Biochemist: This site mixes acidic side chains with an arginine and an exposed tryptophan, so a binder has to cover greasy surface while satisfying charges of both signs. The target is a beta-ketoacyl synthase N-terminal domain-containing protein from Pseudomonadota, possibly just one domain of it.

Target sequence: MAGNLAATLASLPLKPGYYVATDTACSAASHATTVLLRREGIGGARDYCHFERIEQTGPQSYRVTQSCAELQGGLPAQTSVVTWTIPGATRFQTRSADGWEHRARHCEQSQMPADWQANDIGDVTG

Starting design, a helical minibinder of 80 residues: SLLRMVDRLLRRAGKGPVEEVERAIERIVEAGLAEGLDDFEIYDAIIEFLKELMPEYASVVSEPLFRREALRFVEEFRRR

Predicted starting complex, target first:
């Protein structure tokens, strides 16, 4: 099938670190608008999604199998396929299977509000 | 937005207008603020209400993006 010649990747071509919703300034970031991107997954204040499989489907497009869990819930992780569009190393758009869109761009930790600047994320950015 | 997502799910379910559900969510936030609950406690209450309202969409309501939109609703309401 010609459209299924996607390359499998070890990680997304994105700079690891804080990403904030594009409609929000880095200095106005909040728990709801901020995620932390790691090589192996992406997480917010109450959840974490592990990247189980990353397939490049076009020049800037990726099909990502994500296993997501609530950090307090104790419930088993739930797997879904999410489409990522990555026009450059510091921004992305996602579209869930249900069509929910999320757009975010990288914020340097020094640009974040004071609470985020205090976090030790050297294991992510190092 | 949370309300756009909820509206879309209500339309799929063939249920009533989003405006009545919006009022219920606002009442949950108002009550939580009056009780001194933090944003995460209020957000949890919104999610549980929506799961009860639309049990056929409980998995959708549990998705990280949906949950983040519920938390954003609380954050924005507090700033009003």
């Amino acid at each position: 099938m010609a459209g299924n010649l996607a390359a499998t990747l070890a990680s997304l071509p994105l700079k690891p670190g804080y990403y904030v919703a594009t409609d929000t300034a880095c200095s106005a970031a909040s728990h709801a608008t901020t995620v932390l991107l790691r090589r192996e997954g992406i997480g917010g204040a109450r959840d974490y999604c592990h990247f189980e499989r990353i397939e490049q489907t076009g020049p800037q497009s990726y099909r990502v199998t994500q296993s997501c869990a609530e950090l307090q819930g104790g419930l088993p992780a739930q797997t879904s396929v999410v489409t990522w569009t990555i026009p450059g190393a510091t921004r992305f758009q996602t579209r869930s299977a249900d069509g929910w869109e999320h757009r975010a761009r990288h914020c340097e930790q020094s640009q974040m509000p004071a609470d985020w600047q205090a976090n030790d994320i050297g294991d992510v950015t190092g | 937005s949370l309300l756009r997502m909820v509206d879309r799910l209500l339309r799929r379910a063939g249920k009533g207008p989003v405006e009545e559900v919006e009022r219920a969510i606002e009442r949950i936030v108002e009550a939580g603020l009056a009780e001194g609950l933090d944003d995460f406690e209020i957000y949890d209450a919104i999610i549980e209400f929506l799961k009860e309202l639309m049990p056929e969409y409980a998995s959708v309501v549990s998705e990280p993006l949906f949950r983040r939109e519920a938390l954003r609703f609380v954050e924005e309401f507090r700033r009003r």

Structural biologist: Every structure and binding outcome here comes from prediction, and none is measured.

Biochemist: Binder L9 touches target W100, F66 grazes it, and F40 lies against target H31, A45 and R46. Assess whether L9M+F40L+F66Y damages predicted binding.

Structural biologist: It does, badly. L40 keeps the same neighbours and Y66 hydrogen-bonds to target D98 and W100, but M9 and binder V60 lose W100. The helices may sit differently, though no single mutation can be blamed.

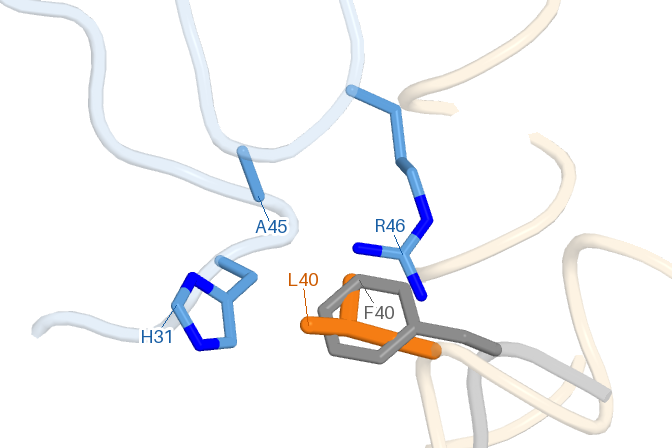
F40L beside target H31, A45 and R46, with the old side chain gray, the new one orange and target residues blue. These views use one predicted model apiece and draw its polar contacts as dashes; the text goes by what most predictions agree on, which may be fewer bonds.

Biochemist: Binder Y43, in helix 3, rests against target R46. Say whether Y43Q raises predicted binding.

Structural biologist: It does, and this candidate becomes the current lead. Q43 hydrogen-bonds to R46, as does the binder's F40 backbone. An amide probably suits the arginine better than a bulky ring.

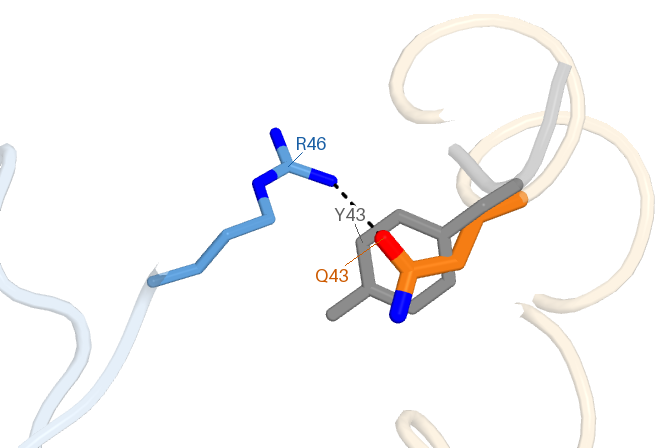
Y43Q beside target R46.

Biochemist: Binder M5, in helix 1, leans on target W100. In the model, does M5L help or hurt?

Structural biologist: It hurts. Leucine still touches W100, so the contacts don't explain the loss. Perhaps flexible methionine fits the ring better.

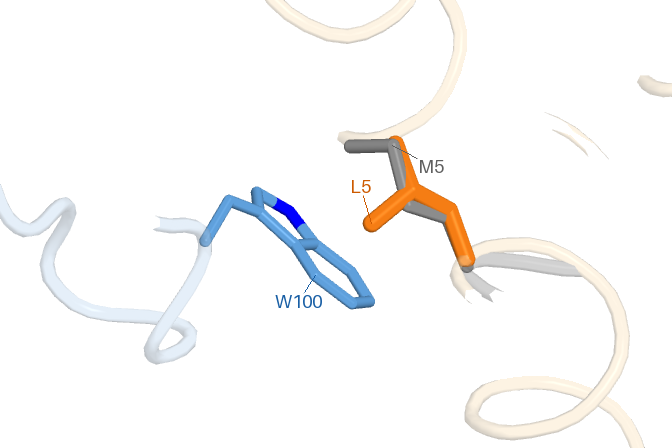
M5L beside target W100.

Biochemist: Binder L65, in helix 5, contacts target W100 and H102. What is the expected affinity change for L65W?

Structural biologist: None to speak of, so the current lead stays. W65 keeps H102 and trades W100 for target V35, apparently an even exchange.

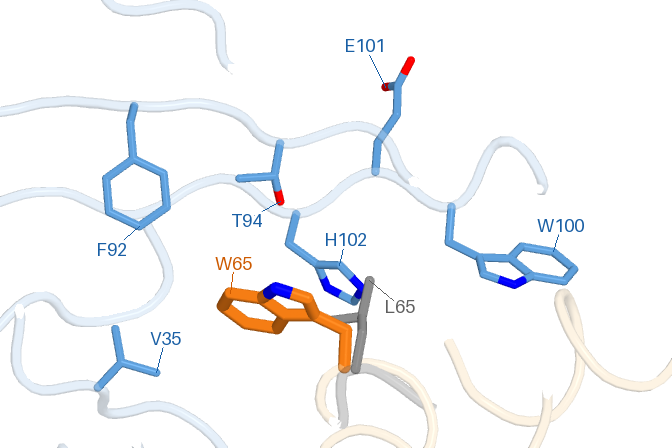
L65W among target V35, W100 and H102.

Biochemist: Binder E63 sits in a loop near target D98, acid beside acid. Pick the word for E63W's predicted binding: stronger or weaker?

Structural biologist: Much weaker. W63 only brushes target Q78, while binder L9 loses W100 and binder R12 and V60 lose D98. The large ring may unsettle this side of the interface.

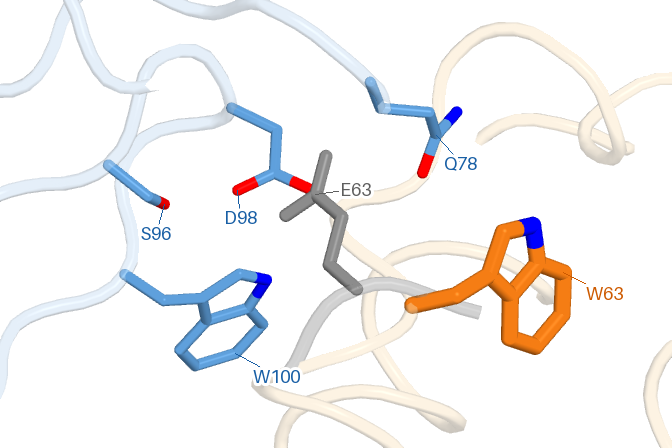
E63W with target Q78, D98 and W100.

Biochemist: Take the same glutamate beside target D98. In the model, does E63S tighten or loosen the complex?

Structural biologist: Neither. S63 makes no lasting contact, and binder R12 loses its salt bridge to D98. Removing the charge brings no net gain, which suggests tryptophan's problem is bulk.

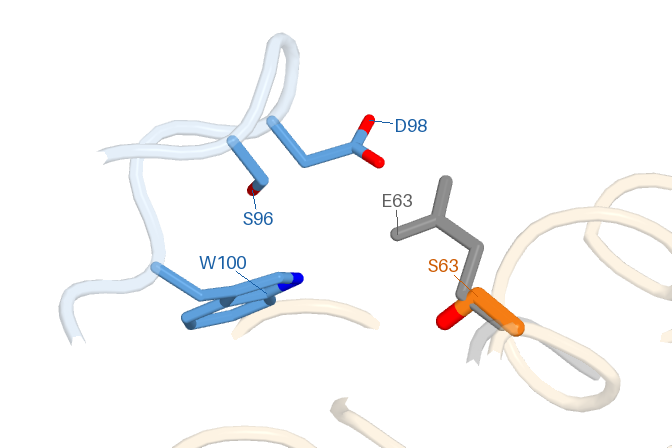
E63S with target S96, D98 and W100.

Biochemist: Binder S62, in helix 4, has no persistent target contact. Assess whether S62R damages predicted binding.

Structural biologist: It doesn't; binding improves, and S62R joins Y43Q in the current lead. R62 forms a salt bridge with target E70, lies along L75 and Q78, and hydrogen-bonds to Q78 and the P76 backbone. The binder's S59 backbone also bonds to Q78. Arginine's reach and charge seem to recruit a patch that serine leaves unused.

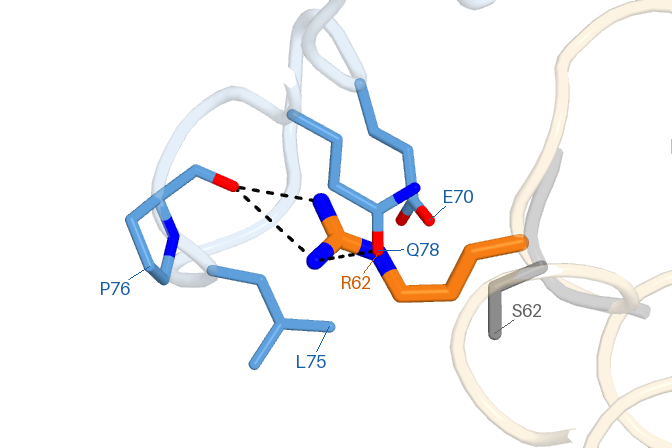
S62R with target E70, L75, P76 and Q78.

Biochemist: Binder L2 and R4, near the N-terminus, and A70, in helix 5, all lack steady target contacts. Say whether L2S+R4P+A70L raises predicted binding.

Structural biologist: It does, and all three enter the current lead. None engages the target, though binder E63 now touches D98 and binder L9 leaves W100. The contacts offer no clear explanation; an effect on the binder's own fold is possible.

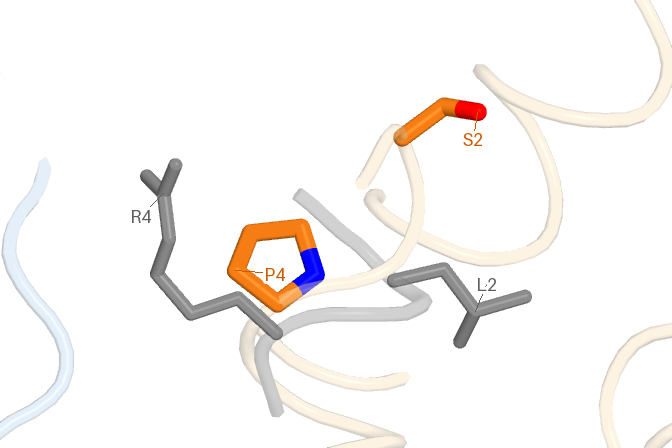
L2S and R4P, with the old binder laid onto the new pose and no target residue close enough to draw.

Biochemist: The binder's S59 backbone bonds to target Q78, V60 touches target W100, and L65 touches W100 and H102. Does S59A+V60G+L65F help or hurt in the model?

Structural biologist: It hurts. F65 adds target E101, but A59 hardly reaches Q78 and G60 loses W100. Glycine may cost both packing and helix stability, though its share isn't isolated.

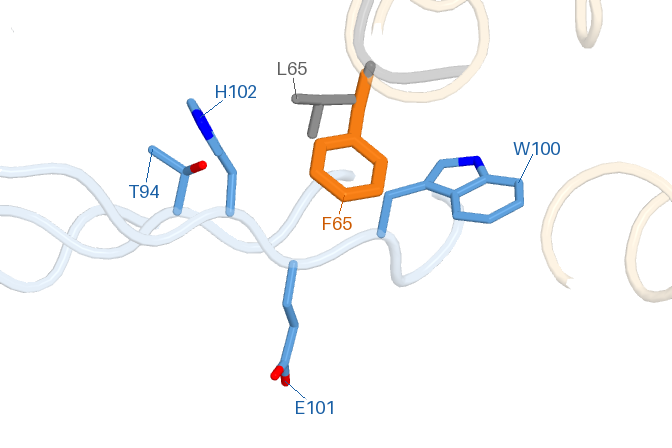
L65F with target W100, E101 and H102.

Biochemist: Binder F66 now rests on target W100. What affinity change is expected for F66L?

Structural biologist: Essentially none, and it isn't kept. Leucine also meets W100, so a nonpolar side chain seems sufficient, aromatic or not.

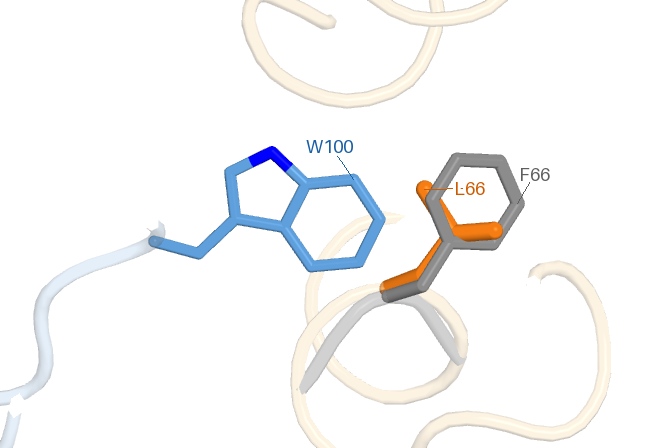
F66L beside target W100.

Biochemist: In helix 5, binder P64 contacts target D47 and C68, binder R68 pairs with D47, and L71 covers target H31 and A32. Is P64N+R68N+L71V predicted to bind more strongly or more weakly?

Structural biologist: Far more weakly. The model cannot place the binder reliably, so new contacts are unknown. Removing a charge partner while altering nonpolar contacts is plausibly too much for this helix.

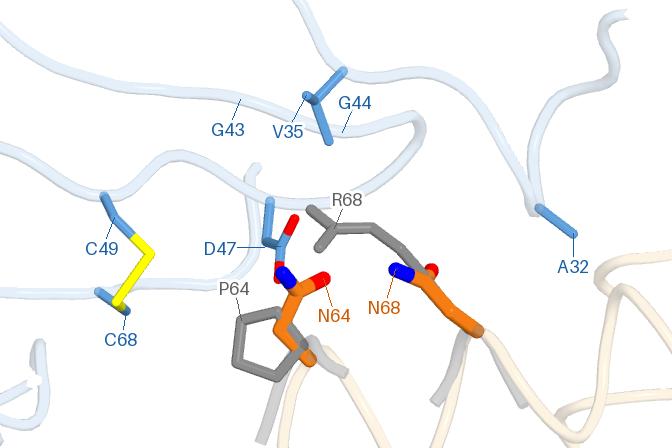
R68N and P64N near target V35, D47 and C68.

Biochemist: Consider binder L71 alone, against target H31 and A32. Does L71Y tighten or loosen the modelled complex?

Structural biologist: It loosens it greatly. Y71 keeps both neighbours, but binder E75 loses its hydrogen bond to the H31 backbone and its packing against A32. The larger ring probably pushes the helix's end away.

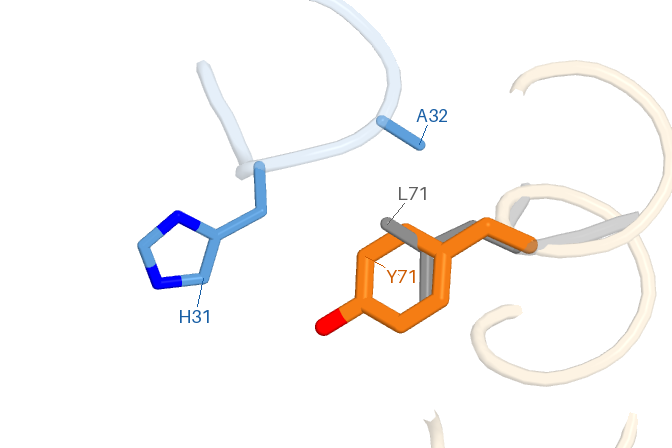
L71Y beside target H31 and A32.

Biochemist: Binder R8, in helix 1, lies against target W100. Assess whether R8W damages predicted binding.

Structural biologist: It doesn't; binding is stable, and the current lead stands. W8 touches target D98 and W100, but binder R12 and E63 lose contacts with D98, and V60 with W100. Gains and losses seem to cancel.

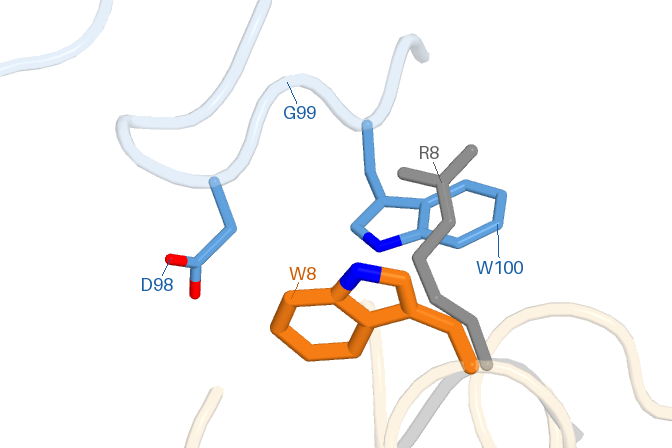
R8W with target D98, G99 and W100.

Biochemist: The binder's own A45, in helix 3, has no regular contact with the target. Say whether A45L raises predicted binding.

Structural biologist: It doesn't; binding is flat. Leucine stays clear of the target too, so its extra surface presumably adds nothing.

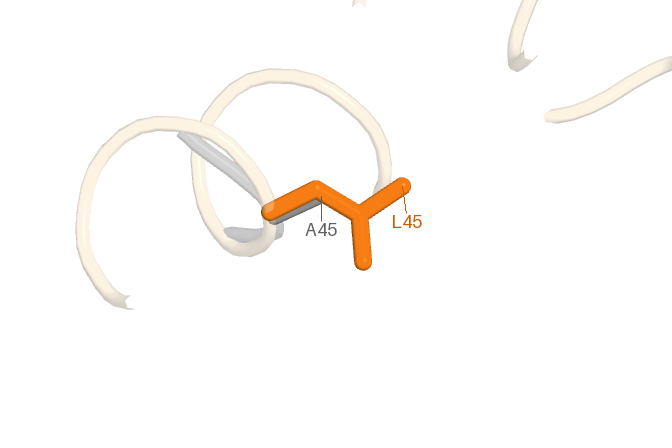
Binder A45L, with no target residue close enough to draw.

Biochemist: Binder R62 engages target E70, L75, P76 and Q78. In the model, does R62I help or hurt?

Structural biologist: It hurts. I62 keeps only a contact with Q78. The salt bridge and hydrogen bonds go, including binder S59's, suggesting that nonpolar bulk cannot replace arginine's polar tip.

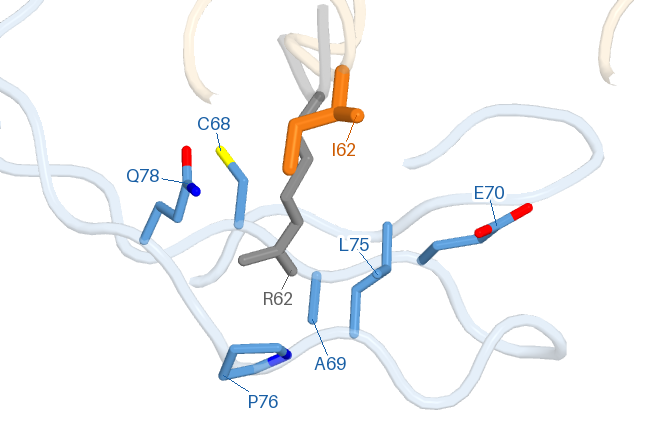
R62I with target E70, L75, P76 and Q78.

Biochemist: Binder R8 touches target W100, R62 holds the patch around target E70, and P64 meets target D47 and C68. What is the expected affinity change for R8I+R62D+P64N?

Structural biologist: A large decrease, with no trustworthy arrangement of the complex. Aspartate could repel E70. P64N also appears in the other candidate that cannot be placed, but never alone, so it remains only a suspect.

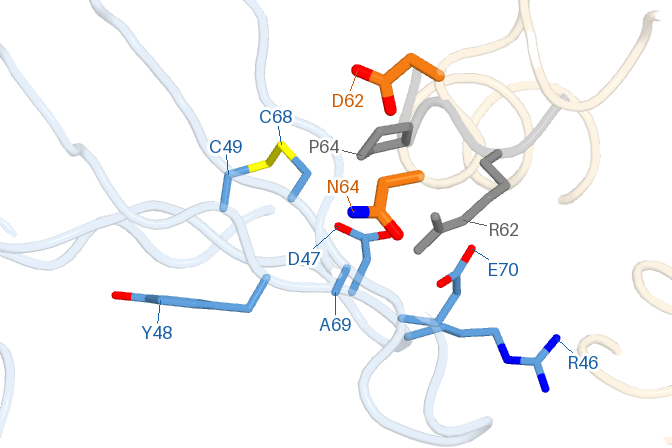
R62D and P64N, laid onto the earlier design's pose, near target D47, C68 and E70.

Biochemist: Binder R12 forms a salt bridge with target D98. Pick the word for R12H's predicted binding: stronger or weaker?

Structural biologist: Neither; about equal, so R12 stays. H12 keeps no steady contact, which implies that this salt bridge contributes little.

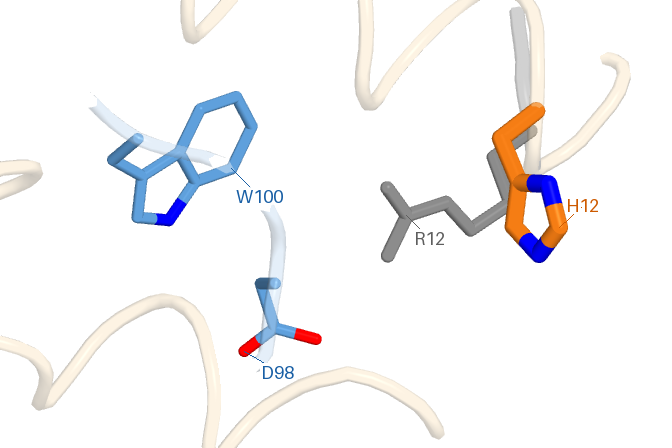
R12H near target D98 and W100.

Biochemist: Besides R62's hold around target E70, binder E63 now touches target D98 and bonds to W100, while binder E75 hydrogen-bonds to target S30 and the H31 and A32 backbone. Does R62L+E63D+E75A tighten or loosen the modelled complex?

Structural biologist: It loosens it sharply. L62 and A75 lose their contacts, and D63 retains only the unfavorable closeness to D98. Stripping polar anchors from separate patches probably compounds the damage.

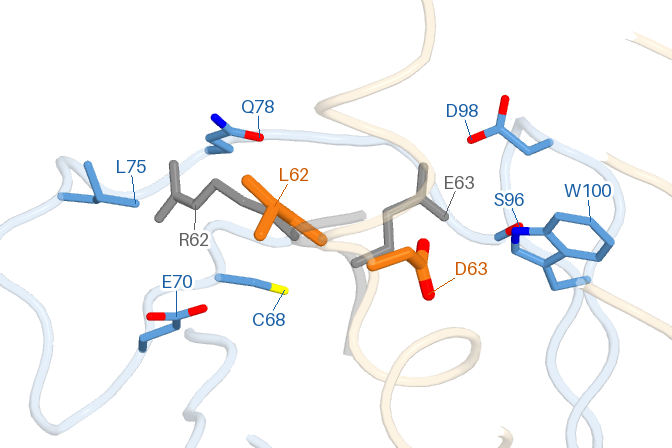
R62L and E63D with target E70, Q78, D98 and W100.

Biochemist: Binder F40 contacts target H31, A45 and R46; L65 contacts target W100 and H102; and L71 contacts target H31 and A32. Assess whether F40E+L65V+L71I damages predicted binding.

Structural biologist: It does, severely. I71 keeps its neighbours, but E40 retains only R46 and V65 only W100. Binder R62, R68 and R72 lose their salt bridges to target E70, D47 and D23. Poorer nonpolar packing may shift the whole binder, though the mutations cannot be separated.

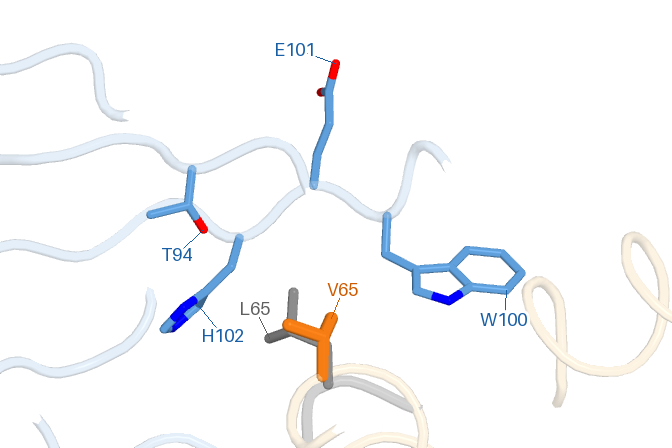
L65V with target W100 and H102.

Biochemist: Which design comes out best?

Structural biologist: The one carrying L2S+R4P+Y43Q+S62R+A70L, with a confidently modelled interface and far better predicted binding than the start.

Final sequence: SSLPMVDRLLRRAGKGPVEEVERAIERIVEAGLAEGLDDFEIQDAIIEFLKELMPEYASVVREPLFRRELLRFVEEFRRR

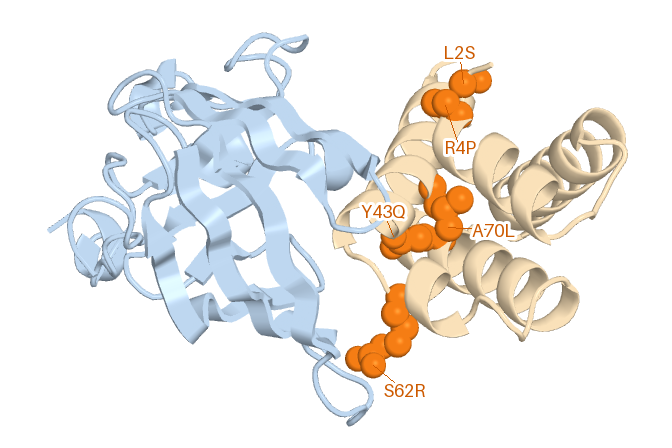
The final complex, with the target pale blue, the binder pale orange and side chains that differ from the start as orange spheres.

Biochemist: So what does this target want from a binder?

Structural biologist: The predictions favor arginine at binder position 62, reaching target E70 and Q78, and glutamine at 43, bonding to target R46. They prefer methionine to leucine at 5, against target W100, and leucine to tyrosine at 71, against target H31 and A32.

The best model also relies on binder F40 and P64 for packing, on D44, R67, R68 and R72 for salt bridges to target R46, E70, D47 and D23, and on E75 for hydrogen bonds around target S30. None of those is changed alone, so their individual worth is uncertain.

Binder positions 8, 12, 45, 65 and 66 each tolerate a substitution without predicted gain. The predictions argue against large rings at 63 or 71, against giving up arginine at 62, and against altering several interface anchors at once.